Interviewer: How does a nanobody grip a helix carrying both greasy and charged side chains, beside strands that offer hydrogen bonds? That is the problem posed by this DUF2158 domain-containing protein from Bacteroidota.

The target is: MQYKAGDKVQLISGGPEMTVKGVLGTDELTKMENFALRNSGGSDGDVYCQWFNGTKLEGGVFKPKMLKKLE

The starting nanobody is: QVQLQESGGGLVQPGGSLRLSCAASGSFSSNTIDGWYRQAPGKQRELVAAIDSSGNRFYADSVKGRFTISRDNAKNTVYLQMNSLKPEDTAVYYCTAFLILTSRFYWGQGTQVTVSS

Predicted structure:
């Protein structure tokens, strides 16, 4: 499955619409982002997503199989 | 809001040492990564070193074995110890705080390091 920066996604189980910031281990993320995510339990190929909870921006890293594309 | 202030830059001979400091004021959300970038004239800014809250460290290949990043949590200060300096290390050095959850950087104003014989 291919996700790329800018994709709209959602957890298969539901929840908010999320935007893909980039895929871990690719040039879509900076060296700093890759460093941080790898050391927080992320694996290359995982998808870094952001979403709003009200006005609060939140982020997380998800396995590709947990996500579905919207649209 | 976060403010970062670098100090410790200057002119040094090749083979010499400098220690840069980055004092932070204000408050952060969790998952903050501290780091140093540098930018030489005519070049893109590059990540030099980073340290996360667990003490994991990153170094650019060009500085491994010569530079050491560290943090003093009591002083809210991050250091970059630069040993065996080379003319190629000449650059403006910027400290940064990076908030992974929002992919946001806070930057200092920069401090000049010049390595010249």

Designer: All structures and binding effects here are computed, with no experimental measurement behind them. Numbering runs sequentially along each chain, not by an antibody scheme, and every substitution is in the binder.

Interviewer: Does Ala50 to Tyr, in CDR2, reduce affinity for the target?

Designer: Yes, predicted affinity decreases. Alanine sits against the target's Met32 and Phe35, whereas tyrosine leaves no reliable binding pose. The ring probably lacks room.

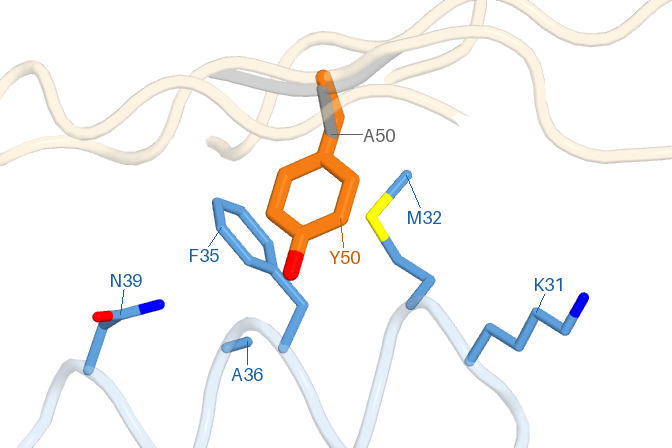
Ala50 to Tyr overlaid on the earlier pose near target Met32 and Phe35, with the old side chain gray, the new orange and target residues blue. Here and below, any dashes link polar atoms that lie close in one sampled model; the text follows the consensus of the predictions, so the two can differ.

Interviewer: Would Ser103 to Gly, in CDR3, be a gain or a loss?

Designer: A predicted gain, making it the running best. Serine touches the target's Lys21 and hydrogen-bonds to Glu33; glycine instead bonds through its backbone to Lys21 and Tyr48. Its flexibility may let the loop settle closer. The binder's Tyr37 and Thr96 also reach target Met32, although Ala50 loses it.

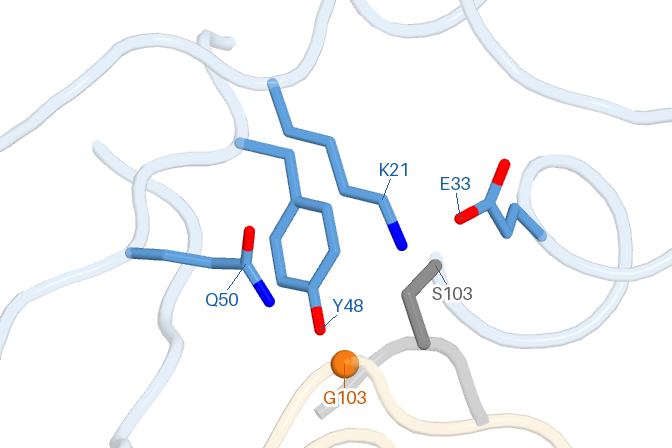
Ser103 to Gly with target Lys21, Glu33 and Tyr48.

Interviewer: Before I order Thr96 to Trp, does it hurt binding?

Designer: Yes, modelled binding suffers badly. This CDR3 threonine rests against the target's Met32, and with tryptophan no dependable pose emerges. Bulk beside that methionine again seems the problem.

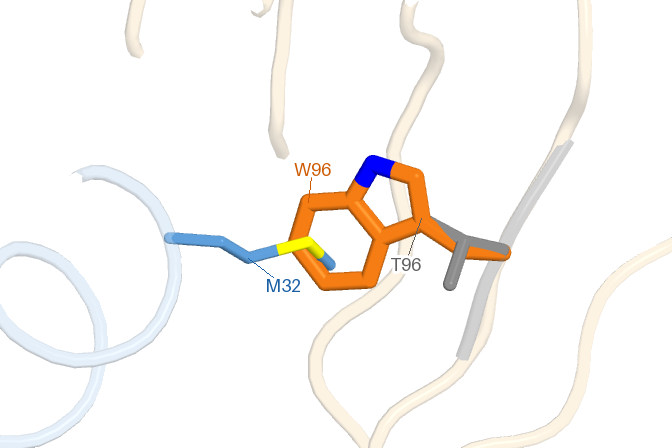
Thr96 to Trp overlaid on the earlier pose, with target Met32.

Interviewer: Give me a call on Phe58 to Tyr: keep, cut, or indifferent?

Designer: Indifferent; predicted binding is about flat, so phenylalanine stays. Either ring lies against the target's Phe35 from CDR2, and the hydroxyl adds no evident contact.

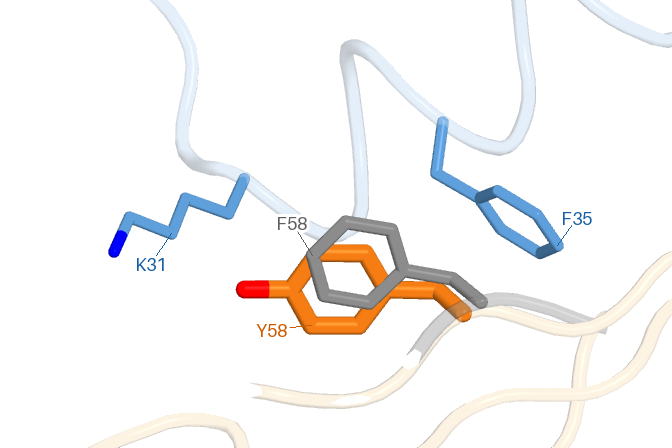
Phe58 to Tyr with target Lys31 and Phe35.

Interviewer: Would Phe98 to Tyr be worth adopting?

Designer: No, predicted binding declines sharply. This CDR3 ring nestles against the target's Glu33, Ala36 and Tyr48, and tyrosine leaves the pose uncertain. A hydroxyl may be hard to accommodate here without a hydrogen-bond partner.

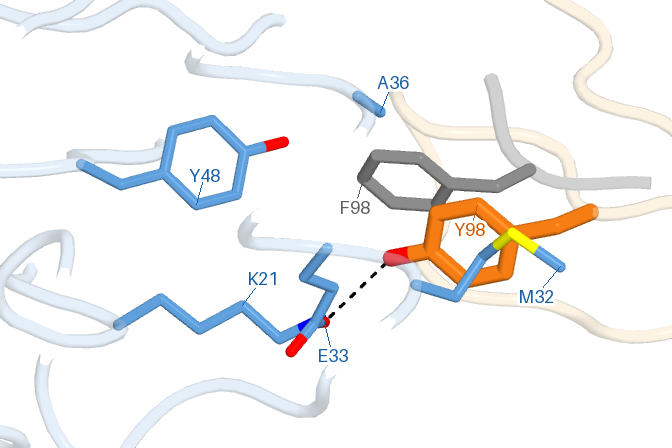
Phe98 to Tyr with target Glu33, Ala36 and Tyr48.

Interviewer: Does Leu101 to Ser compromise binding relative to the running best?

Designer: No, it's a predicted improvement, and we carry it forward. Both residues make a backbone-to-backbone hydrogen bond from CDR3 to the target's Gly59, so the contacts don't explain the gain.

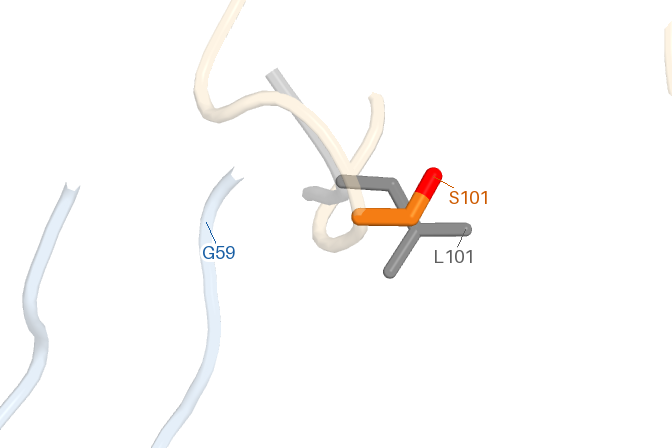
Leu101 to Ser with target Gly59.

Interviewer: Do Phe58 to Leu and Thr102 to Ala together reduce affinity?

Designer: Yes, computed affinity falls. Leucine still meets the target's Phe35, but alanine loses threonine's backbone bond to target Gln50, which passes to the binder's Gly103. Framework Leu47 also loses target Lys31 and Met32. This step cannot assign the blame to either substitution.

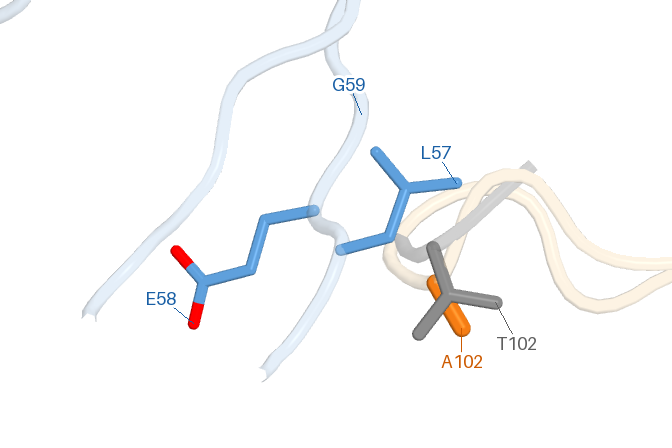
Thr102 to Ala with target Leu57, Glu58 and Gly59.

Interviewer: Is Ile100 to Asp a gain or a loss?

Designer: A large predicted loss. This CDR3 isoleucine covers the target's Ala36 and Leu37 while its backbone bonds to Tyr48. Aspartate gives no trustworthy pose, plausibly because stripping water from a charge on that nonpolar patch is costly.

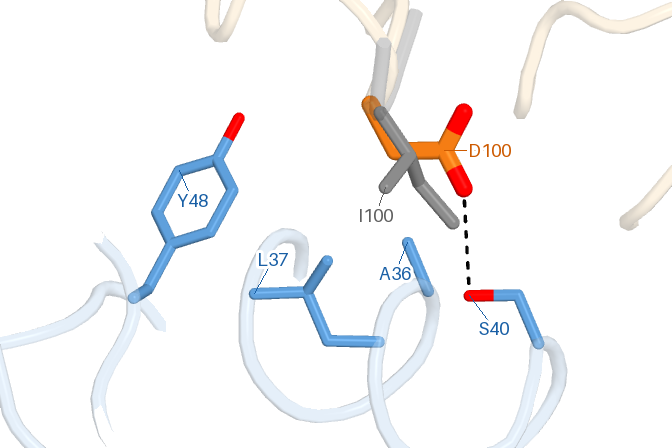
Ile100 to Asp with target Ala36, Leu37 and Tyr48.

Interviewer: Before Asp52 to Tyr goes on the order sheet, does it hurt?

Designer: No, it's predicted to be essentially neutral, and aspartate stays. Aspartate only grazes the target's Phe35 and Asn39, while tyrosine lies against Asn39 and Ser40. Its CDR2 neighbor Asn56 gains a hydrogen bond to target Asn39 but loses Phe35, so the changes may cancel.

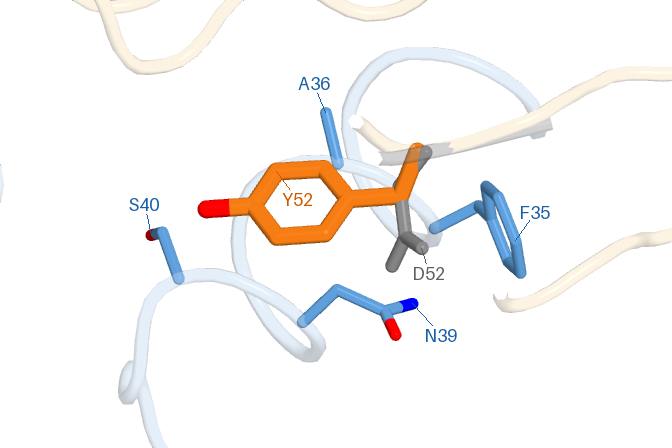
Asp52 to Tyr with target Phe35, Asn39 and Ser40.

Interviewer: Your call on Ile100 to Asn with Thr102 to Met?

Designer: Cut; modelled binding is far worse. Isoleucine's nonpolar contacts and threonine's bond to target Gln50 give way to an unreliable pose. A polar residue at 100 may be unwelcome even when uncharged, but methionine could also be responsible.

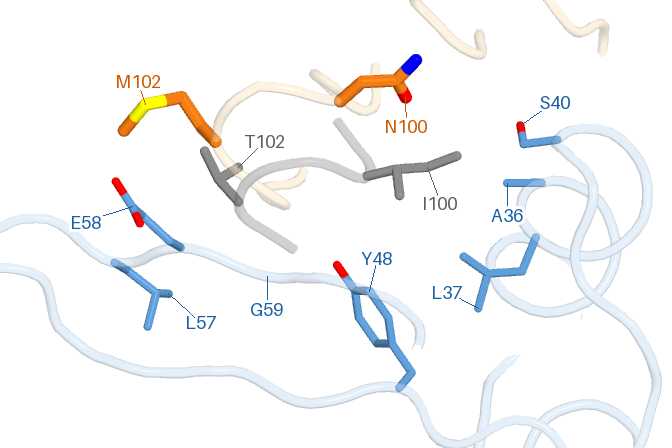
Ile100 to Asn and Thr102 to Met overlaid on the earlier pose, with target Ala36, Leu37, Leu57 and Gly59.

Interviewer: Would Thr102 to Tyr alone be worth keeping?

Designer: No, predicted binding drops steeply. Like alanine, tyrosine only brushes the target's Leu57, Glu58 and Gly59, and the Gln50 bond moves to the binder's Gly103. With both smaller and larger replacements doing this, I infer that threonine's branched shape helps position the backbone.

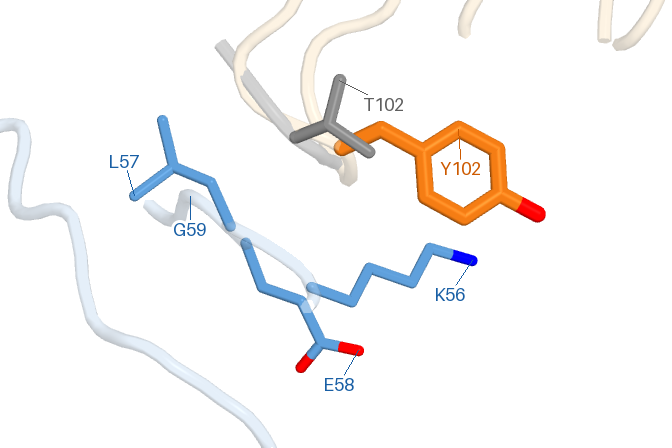
Thr102 to Tyr with target Leu57, Glu58 and Gly59.

Interviewer: Does Ile33 to Thr, in CDR1, compromise binding?

Designer: No, the prediction improves, giving a new running best. Threonine keeps isoleucine's contacts with the target's Met32, Phe35 and Ala36, and the binder's Asp52 gains a hydrogen bond to target Asn39. The smaller branched side chain may let CDR2 approach more closely.

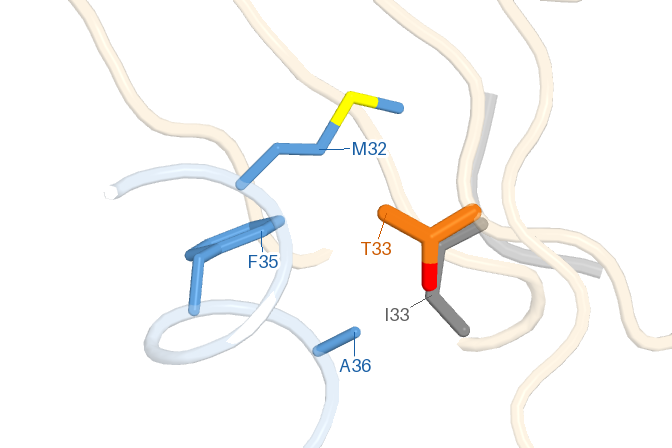
Ile33 to Thr with target Met32, Phe35 and Ala36.

Interviewer: Do Asn56 to Leu and Phe98 to Asn reduce affinity?

Designer: Yes, predicted affinity decreases greatly. Asn56 touches the target's Phe35 and Asn39, and Phe98 lies against its helix and Tyr48; the variant has no convincing pose. Losing the ring is a plausible cause, but this step doesn't isolate it.

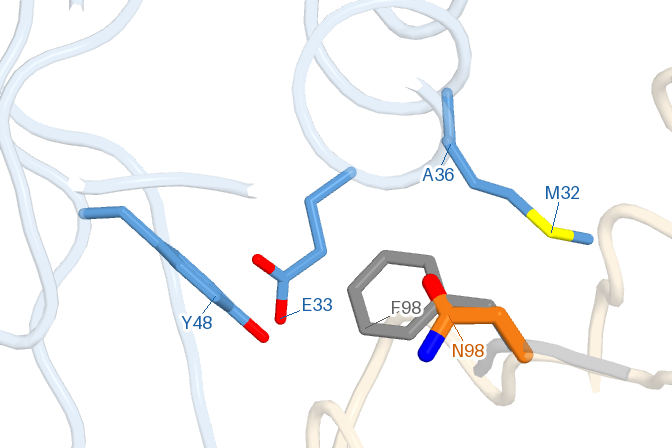
Phe98 to Asn with target Glu33, Ala36 and Tyr48.

Interviewer: Would Ile51 to Asp with Ile100 to Trp be a gain or a loss?

Designer: A heavy loss in the prediction. Position 51, in CDR2, hardly reaches the target's Phe35 either way. Tryptophan meets target Ser40, giving up Ala36, Leu37 and the Tyr48 bond. It may be too large, though aspartate could also disturb the nanobody's fold.

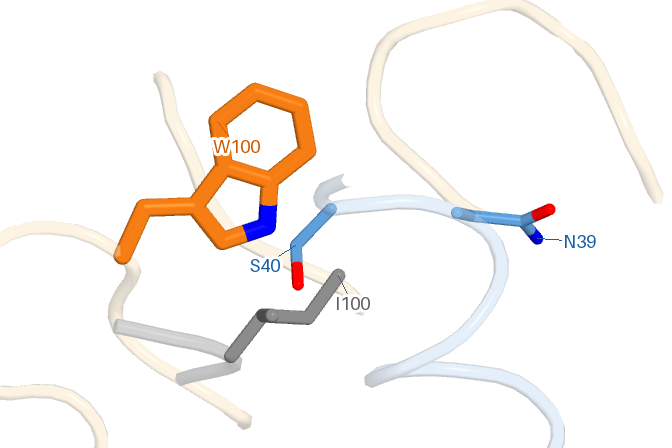
Ile100 to Trp, with the old binder overlaid on the new pose, near target Asn39 and Ser40.

Interviewer: Before I order Gly103 to Gln, does it hurt binding?

Designer: Yes, computed binding suffers greatly. Glutamine keeps the backbone bond to target Tyr48 and touches Gly59, but loses the Lys21 bond, and the binder shifts. Since glycine also beats serine, this position seems best without a side chain.

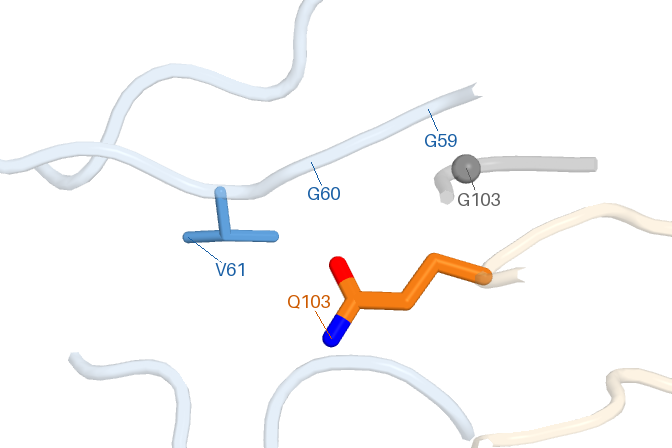
Gly103 to Gln, with the old binder overlaid on the new pose, near target Gly59, Gly60 and Val61.

Interviewer: Keep, cut, or indifferent on Gly35 to Tyr with Asn56 to Asp?

Designer: Cut; predicted binding worsens markedly. Glycine in CDR1 scarcely meets the target's Met32, while tyrosine contacts Phe35 and Ala36 and bonds to the latter's backbone. But the pose moves, the binder's Thr33 loses its helix contacts, and Asp56 holds nothing steadily. The ring may displace Thr33, though either substitution could matter.

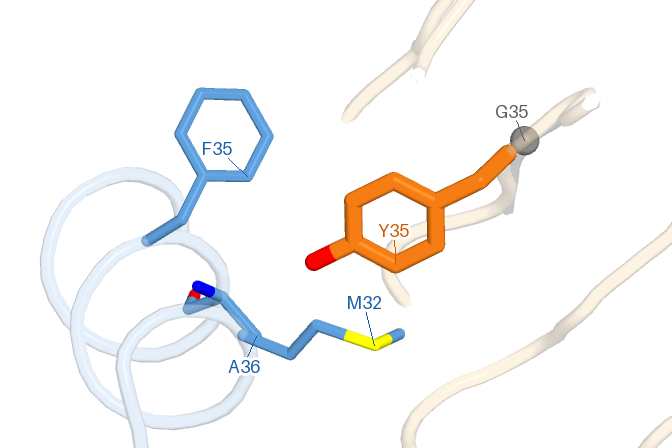
Gly35 to Tyr, with the old binder overlaid on the new pose, near target Met32, Phe35 and Ala36.

Interviewer: Would Leu99 to Arg with Phe105 to Asn be worth adopting?

Designer: Yes, predicted binding improves, and both CDR3 substitutions stay. Position 99 only skims target Tyr48 either way. Asparagine trades phenylalanine's contacts with target Met32 and Glu33 for a hydrogen bond to Glu33, a natural partner for an amide. The binder's Arg104 also reaches target Leu57, and Phe98 trades target Tyr48 for Leu37. Neither substitution can take sole credit.

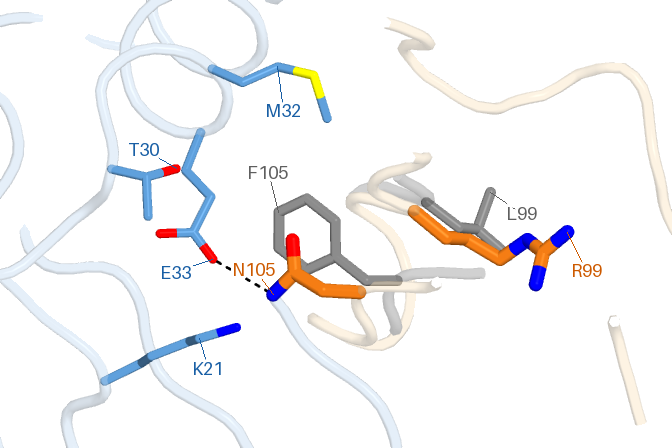
Leu99 to Arg and Phe105 to Asn with target Lys21, Met32 and Glu33.

Interviewer: Which design is best overall?

Designer: That one, combining Ile33 to Thr, Leu99 to Arg, Leu101 to Ser, Ser103 to Gly and Phe105 to Asn. It is predicted to bind far better than the start, with a confidently modelled interface.

Its sequence is: QVQLQESGGGLVQPGGSLRLSCAASGSFSSNTTDGWYRQAPGKQRELVAAIDSSGNRFYADSVKGRFTISRDNAKNTVYLQMNSLKPEDTAVYYCTAFRISTGRNYWGQGTQVTVSS

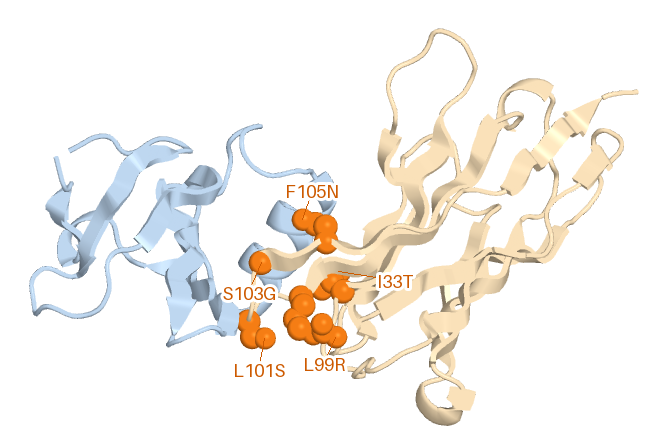
The final complex, with the target pale blue, the binder pale orange and side chains that differ from the start as orange spheres.

Interviewer: So what does this target want from a binder?

Designer: The predictions favor close, uncrowded packing on its helix. The binder's Tyr37, Leu47, Ala50 and Thr96 surround target Met32, while Thr33 and an aromatic at 58 meet target Phe35. Nonpolar Phe98 and Ile100 cover target Ala36 and Leu37.

Along the target's strands, they favor backbone hydrogen bonds from binder positions 100 to 103, with serine at 101, threonine at 102 and glycine at 103. The binder's Asp52 and Asn105 supply polar partners for target Asn39 and Glu33, though tyrosine at 52 fares about as well. They argue against big rings at binder positions 50, 96 and 102, a hydroxyl on Phe98, a negative charge at 100, and a side chain at 103.